# Substitutions in an antibody Fv against a zinc finger domain

The surface this antibody covers on its target, a DNA topoisomerase type IA zinc finger domain-containing protein, consists mostly of loops and short strands. It mixes basic and aromatic side chains, with a polar loop and the N-terminal segment completing the site.

Target sequence: MPDLCVHCGMFATVFNKEDQPVCMRCREKNPKRYVCSKCKSLMTIRKGKYGSFWGCSGYPMCDNSVSIKQALMKERNKTNIK

Starting Fv: VH: EVQLVQSGAEVKKPGSSVKVSCKASGGTFSSYIYSWVRQAPGQGLEWMGGIILIWELLNYAQKFQGRVTITADESTSTAYMELSSLRSEDTAVYYCARDSVREDDEDNSWGQGTLVTVSS VL: NFMLTQPHSVSESPGKTVTISCTRSSGNIGDYVVYWYQQRPGSAPTTVIYRNNNRPSGVPDRFSGSIDSSSNSASLTISGLKTEDEADYYCQSGELFIPYEVFGGGTKLTVL

Modelled complex:
């Protein structure tokens, strides 16, 4: 199943040391740390119906999830002036 | 345990619109995929569109683009499908279906169906 | 855009085994997930296989699902056929990254 790179959103070709999908360009970046907006536990990469996504490590008590695209869009919006 | 309860059968005239509701119980309403699927008499299942509120994703089958609107109300845990410009070919049973975004979750259920009859 | 092709009908005797195929017209079927639904006349569909080869609680273990990448197809296999298995069966698969689903045309299973 194809995955999106957690850093840039292009197709991933490998996995980093924390089993996060990454493209060749991003393979040397530090593994991504992503905190659940609801319970503040770490998010982990999980397999989903439409590809890999960020799932809360507190599942099933916290069923929060974020798609890789959505996570990147939210990150860009928080750090960009425009 | 998980239930999807749809609104009752409707009879509509050509050119009008219908809005079917689907009330979900169990789980966090916005965390699931809600799909609308129809079945004309004697025919197969046809996907119309789906929504994932928490990911802010909504998509429609090309055949229904421009005539179908899928919405959801978190406060009432209810998904809706509205089909406009009805024709006799739209006579069908309309189902809502719920699925988990998680591949390893067996949470997959169907509503009881809503018969919509379009006749003059 | 893709299609899922199923045989229109299959039949087999009680106690025997039947396999219903579901062929994907484009893309590698193994890159997506496949569901199988059973529908009896007058009833809503119910899931008999999720995520290619998993059975929901309450579905007998004589139902199984498989993927064959070489033929780009999924299969539903029902062993020990019972008359209660007589129904329409639909496969379903989709795309990646967006909600999008396609159903196969359906297969009428007759148990004679």
């Amino acid at each position: 199943m194809p995955d999106l790179c957690v850093h840039c959103g292009m197709f991933a070709t490998v996995f980093n040391k924390e089993d996060q999908p990454v493209c060749m360009r991003c393979r040397e970046k530090n593994p991504k740390r992503y905190v659940c907006s609801k319970c503040k536990s770490l998010m982990t990469i999980r397999k989903g119906k439409y590809g890999s996504f960020w799932g809360c490590s507190g599942y099933p008590m916290c069923d929060n999830s974020v798609s890789i695209k959505q996570a990147l869009m939210k990150e860009r919006n928080k750090t960009n002036i425009k | 345990e998980v239930q999807l309860v749809q609104s009752g059968a409707e009879v509509k005239k050509p050119g009008s619109s219908v809005k079917v509701s689907c009330k979900a119980s169990g789980g966090t309403f916005s965390s699931y995929i809600y799909s609308w699927v129809r079945q004309a008499p004697g025919q197969g299942l046809e996907w119309m569109g789906g929504i994932i509120l928490i990911w802010e994703l909504l998509n429609y089958a090309q055949k229904f683009q421009g005539r179908v609107t899928i919405t959801a109300d978190e406060s009432t845990s209810t998904a809706y499908m509205e089909l406009s410009s009805l024709r006799s070919e739209d006579t069908a049973v309309y189902y809502c279906a719920r699925d988990s975004v998680r591949e390893d979750d067996e949470d997959n259920s169907w509503g009881q169906g809503t018969l919509v009859t379009v006749s003059s | 855009n893709f299609m899922l092709t199923q045989p229109h009908s299959v039949s087999e005797s009680p106690g025997k085994t039947v396999t219903i195929s579901c062929t994907r017209s484009s893309g590698n079927i193994g890159d997506y997930v496949v569901y199988w639904y059973q529908q009896r006349p007058g009833s809503a569909p119910t899931t008999v296989i999720y995520r290619n080869n998993n059975r929901p609680s309450g579905v007998p273990d004589r139902f199984s699902g498989s993927i064959d990448s070489s033929s780009n197809s999924a299969s539903l296999t029902i062993s020990g056929l019972k008359t209660e298995d007589e129904a329409d069966y639909y496969c379903q698969s989709g795309e990646l990254f967006i909600p999008y689903e396609v159903f196969g045309g359906g297969t009428k299973l007759t148990v004679l």

All structures here are predictions, and every change in binding is a computational model's assessment of them rather than a measurement. Binder residues are labelled heavy or light and numbered sequentially along each chain, not by an antibody convention.

At the start, heavy Asp99 and light Glu101 form salt bridges with target Lys49, and both chains pack around target Tyr50. CDR-H3 runs along target Arg46 to Lys49, while CDR-H2 covers target Phe53 and Ser65 to Ser67. Each candidate is built on the incumbent, the best design so far, and compared with it.

## Heavy I54N

Heavy I54N is predicted to be beneficial and is carried forward. Both isoleucine and asparagine at this CDR-H2 position hydrogen-bond through their backbone to target Gln70, so the contacts do not explain the gain. A small amide may simply suit these polar surroundings better.

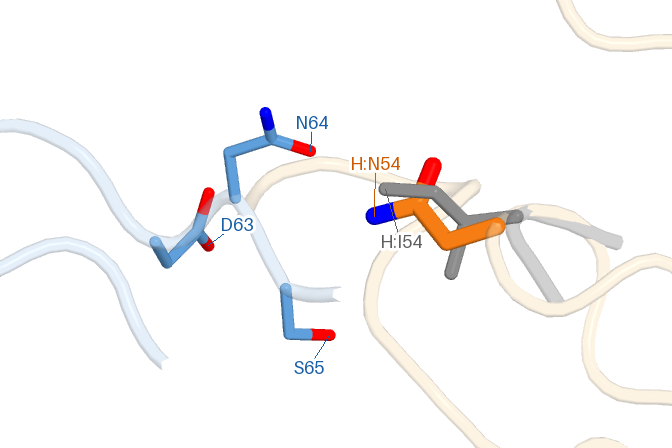
Heavy I54N beside target Asp63, Asn64 and Ser65, with the old side chain gray, the new one orange and target residues blue. Throughout, dashed lines are the polar contacts of just the one model drawn; the text follows the consensus of the predictions, so the two can differ.

## Heavy T28N/N54H

The prediction for heavy T28N/N54H is deleterious, so the incumbent stays. In CDR-H1, heavy Asn28 keeps threonine's hydrogen bond to target Asp63 and adds packing, while heavy His54 retains the backbone bond to target Gln70. Light Arg51 gains contact with target Lys49, but heavy Ser31 loses its bond to the target Asp63 backbone. That loss may contribute, though neither substitution can be blamed individually.

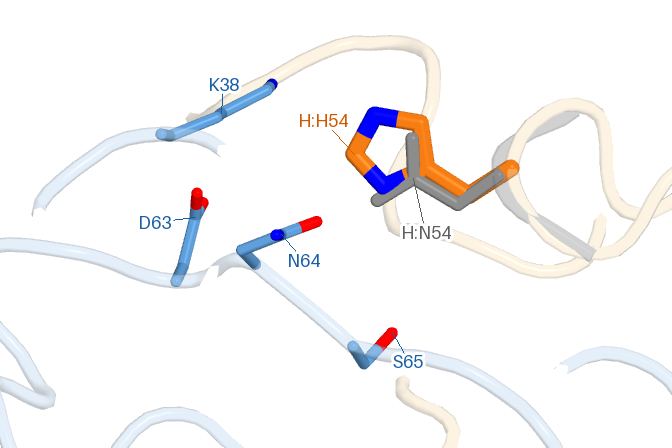
Heavy N54H with target Lys38, Asp63, Asn64 and Ser65.

## Heavy R102Y

In CDR-H3, heavy R102Y is predicted to be beneficial and joins the incumbent. Arginine lies against target Phe53 and Tyr59 but brings its positive charge close to target Arg46. Tyrosine keeps both aromatic contacts, also packs against target Arg46, Gly55 and Asp63, and hydrogen-bonds to the backbone of target Cys56 and Asn64.

Heavy Val101 and Glu103 lose their backbone pairing with target Lys49 and Lys47. Relief of repulsion and a closer fit probably outweigh that cost.

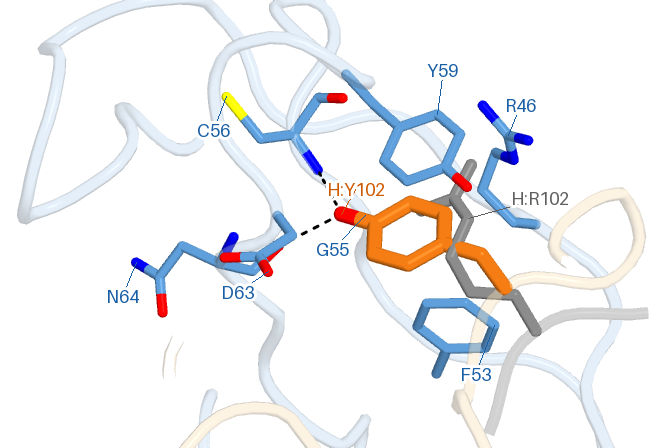
Heavy R102Y among target Arg46, Phe53, Cys56, Tyr59 and Asn64.

## Heavy V101I/light F97Y

Combining heavy V101I with light F97Y is predicted to be neutral, and neither is kept. Heavy Ile101 rests on target Phe53 as valine does. In CDR-L3, light Tyr97 preserves phenylalanine's contacts with target Leu4, Phe11 and Tyr50, but exchanges packing against target Asp3 for a hydrogen bond to the target Pro2 backbone. The trade appears roughly even.

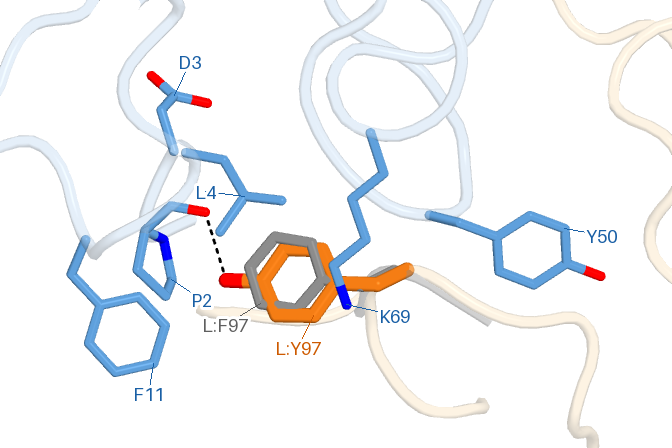
Light F97Y near target Pro2, Asp3, Leu4, Phe11 and Tyr50.

## Heavy L57M/light D31Y

Heavy L57M/light D31Y has a neutral predicted effect, leaving the incumbent in place. Heavy Met57 in CDR-H2 grazes target Ser67, where leucine has no lasting contact. Light Tyr31 in CDR-L1 covers target Met1 as well as Pro2, which aspartate already reaches. Chain ends are often mobile, so extra contact there may be worth little.

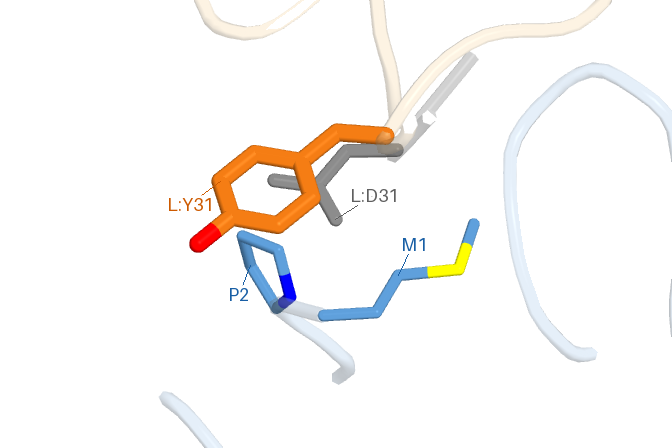
Light D31Y beside target Met1 and Pro2.

## Light F97W/P99L

The CDR-L3 pair light F97W/P99L is predicted to be strongly deleterious and is discarded. Tryptophan lies against target Pro2, Tyr50 and Gly51, giving up phenylalanine's packing with target Asp3, Leu4 and Phe11 and its backbone bond with target Tyr50. Light Leu99 meets that tyrosine more fully than proline does.

Farther away, heavy Ser31 switches partners and heavy Asn54 loses target Gln70. The added bulk may shift the whole interface, but the two substitutions' effects cannot be separated.

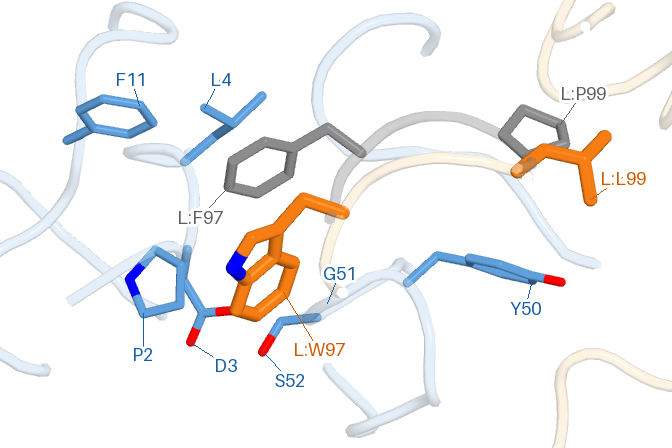
Light F97W/P99L with target Pro2, Leu4, Phe11, Tyr50 and Gly51.

## Light Y100W

A strongly deleterious effect is predicted for light Y100W, and the incumbent stands. This CDR-L3 tyrosine only brushes target Tyr50, whereas tryptophan packs against target Lys49. New heavy-chain contacts form, but heavy Ser31 loses its bonds to target Asp63, and heavy Asn54 its bond to target Gln70. The larger ring seems to gain local contact by displacing the binder.

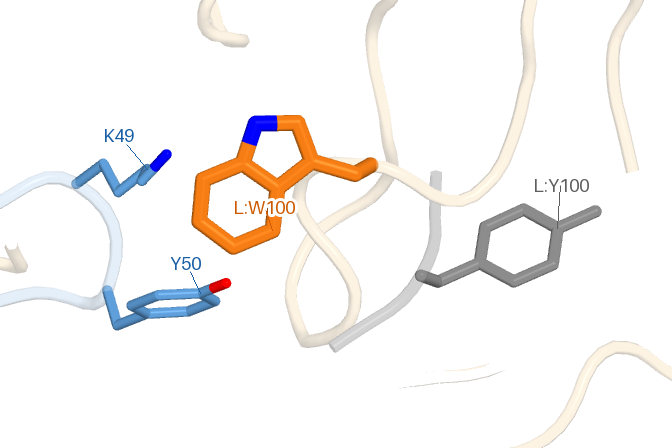
Light Y100W near target Lys49 and Tyr50, with the old binder laid onto the new pose.

## Light I98T

Light I98T is predicted to be neutral and is not retained. Either side chain at this CDR-L3 position merely skims target Tyr50, which probably explains the tolerance. Neighbouring light Pro99 gains packing against that tyrosine without evident benefit.

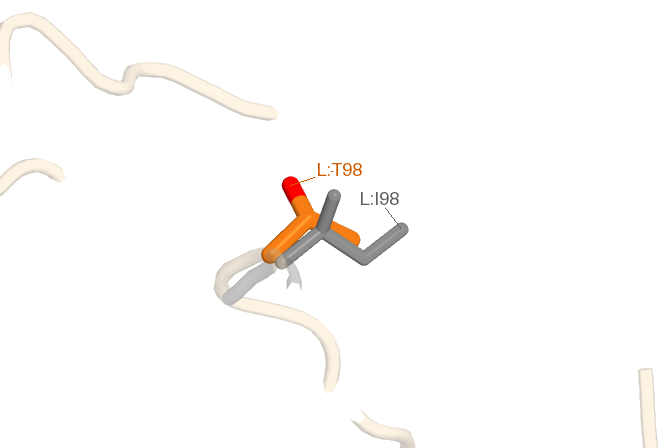
Light I98T, with no target residue close enough to be drawn.

## Heavy Y102R/light D31Y

Together, heavy Y102R and light D31Y are predicted to be strongly deleterious, so both are dropped. Arginine restores the earlier CDR-H3 backbone pairing but forfeits tyrosine's hydrogen bonds and again sits near target Arg46, which loses its salt bridge to heavy Asp104. Light Tyr31 again adds contact with target Met1.

Heavy position 102 is the likely cause, since the opposite substitution alone is predicted to help and light D31Y also appears in a neutral candidate.

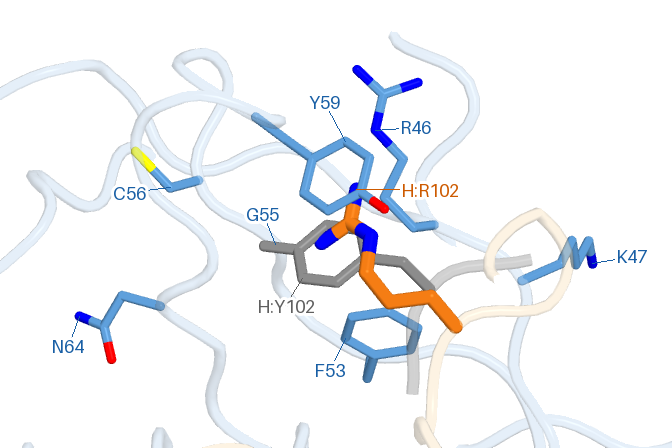
Heavy Y102R among target Arg46, Lys47, Phe53, Tyr59 and Asn64.

## Light G94V/I98K

With light G94V/I98K the prediction is beneficial, and both CDR-L3 substitutions are carried forward. Glycine makes no consistent contact, while light Val94 packs against target Lys49 and Tyr50. Light Lys98 remains as peripheral as isoleucine. Heavy Ile33 also gains contact with target Lys49, and light Pro99 with target Tyr50. Valine filling a gap is a plausible explanation, although it is not tested alone.

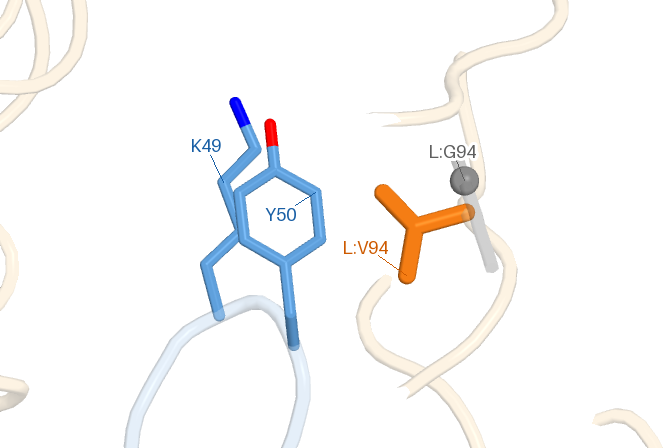
Light G94V beside target Lys49 and Tyr50.

## Heavy W55S

Heavy W55S is predicted to be strongly deleterious and is rejected. The CDR-H2 tryptophan spans target Phe53, Ser65, Val66 and Ser67, and hydrogen-bonds to target Ser65. The serine variant cannot be placed reliably on the target, so its contacts are unknown. Presumably so small a side chain cannot replace the broad indole surface.

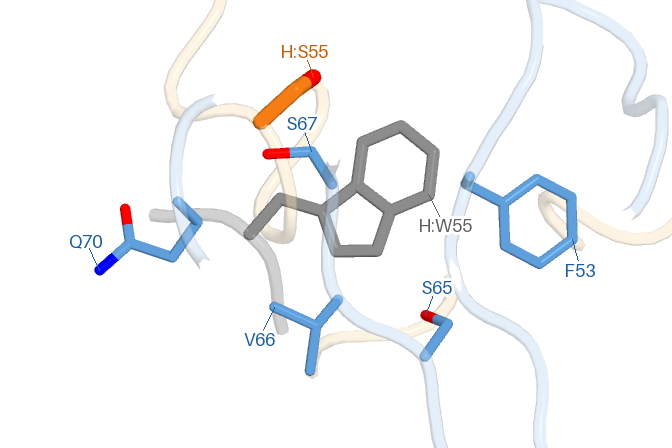
Heavy W55S with target Phe53, Ser65, Val66, Ser67 and Gln70.

## Heavy N108D/light K98V

The predicted effect of heavy N108D/light K98V is neutral, and the incumbent is unchanged. Neither residue at heavy position 108 in CDR-H3 engages the target steadily, and light Val98, like lysine, hardly reaches target Tyr50. This suggests that the preceding gain does not require lysine.

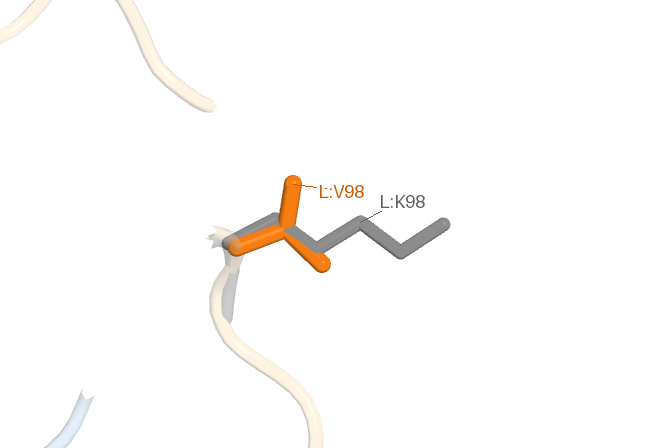
Light K98V, with no target residue near enough to show.

## Heavy E103Y

For heavy E103Y, the prediction is strongly deleterious, so glutamate stays. In the incumbent, this CDR-H3 residue packs against target Arg46 and Lys47 and forms a salt bridge with the arginine. The tyrosine variant yields no trustworthy bound arrangement. Lost charge pairing, added bulk or both could be responsible.

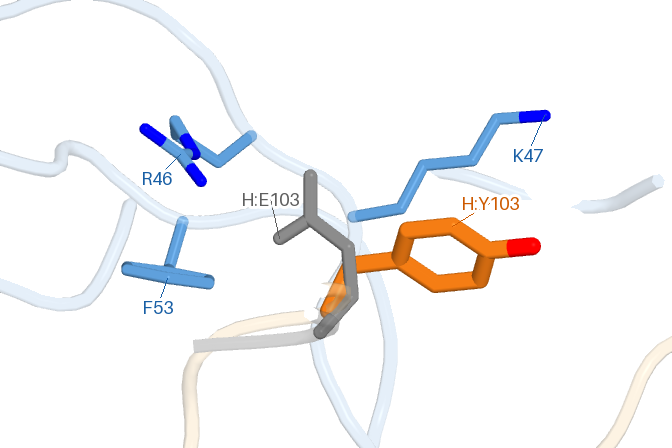
Heavy E103Y near target Arg46, Lys47 and Phe53, with the variant laid onto the earlier design's pose.

## Light G30P

Light G30P is predicted to be neutral and is set aside. Neither glycine nor proline holds a contact with the target, and CDR-L1 apparently tolerates a more restricted backbone here.

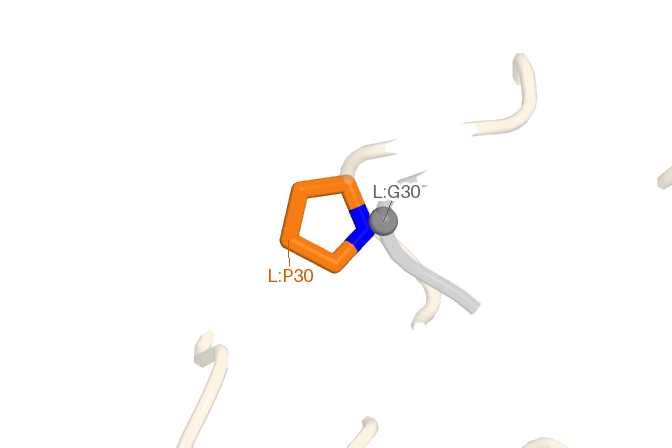
Light G30P, with no target residue within drawing distance.

## Heavy E56D

Shortening an acidic side chain with heavy E56D is predicted to be neutral, and the incumbent remains. Both residues make only glancing contact with target Gln70 from CDR-H2, so their length probably matters little.

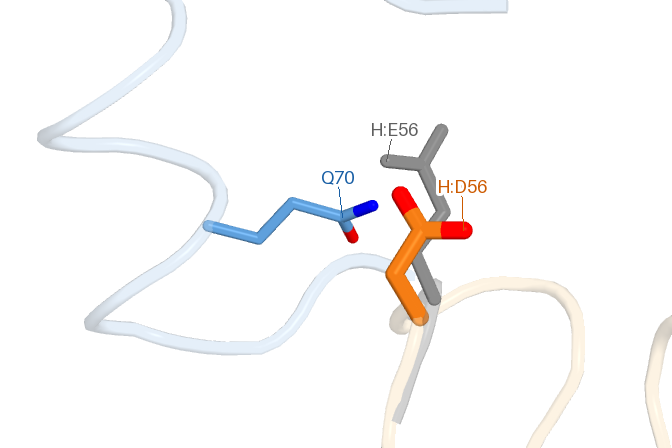
Heavy E56D beside target Gln70.

## The final design: heavy I54N/R102Y and light G94V/I98K

The best design carries heavy I54N/R102Y and light G94V/I98K. It is predicted to bind far better than the starting Fv, and its interface is modelled with confidence.

Final Fv: VH: EVQLVQSGAEVKKPGSSVKVSCKASGGTFSSYIYSWVRQAPGQGLEWMGGIILNWELLNYAQKFQGRVTITADESTSTAYMELSSLRSEDTAVYYCARDSVYEDDEDNSWGQGTLVTVSS VL: NFMLTQPHSVSESPGKTVTISCTRSSGNIGDYVVYWYQQRPGSAPTTVIYRNNNRPSGVPDRFSGSIDSSSNSASLTISGLKTEDEADYYCQSVELFKPYEVFGGGTKLTVL

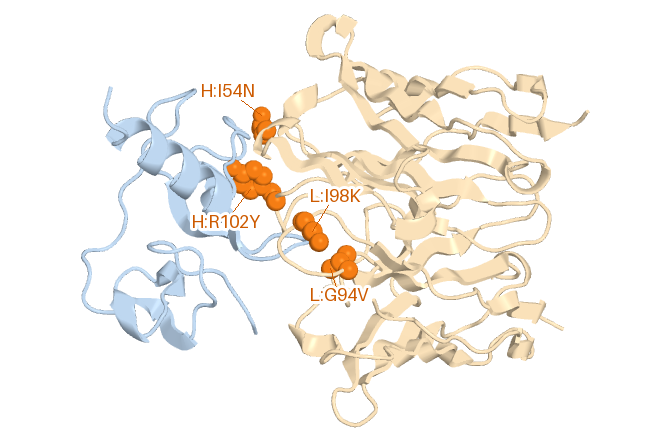
The final complex, with the target pale blue, the binder pale orange and side chains that differ from the start as orange spheres.

## What this target wants from a binder

Around target Phe53, the predictions favor aromatic side chains: a broad tryptophan at heavy 55 and, at heavy 102, a tyrosine that both packs and hydrogen-bonds to the target backbone. Asparagine is preferred to isoleucine at heavy 54.

The favored design answers basic residues with acids. Heavy Glu103 and Asp104 pair with target Arg46, and heavy Asp99 and light Glu101 with target Lys49, although only heavy Glu103 is tested by substitution. A compact hydrophobic residue at light 94 probably helps enclose target Lys49 and Tyr50, while phenylalanine or tyrosine at light 97 covers target Leu4 and Phe11.

The predictions argue against arginine at heavy 102, serine at heavy 55, tyrosine in place of the acid at heavy 103, and extra bulk at light 100 or at light 97 and 99 together. Peripheral positions, including heavy 56, 57 and 108 and light 30, 31 and 98, appear tolerant but show little sign of improving predicted binding.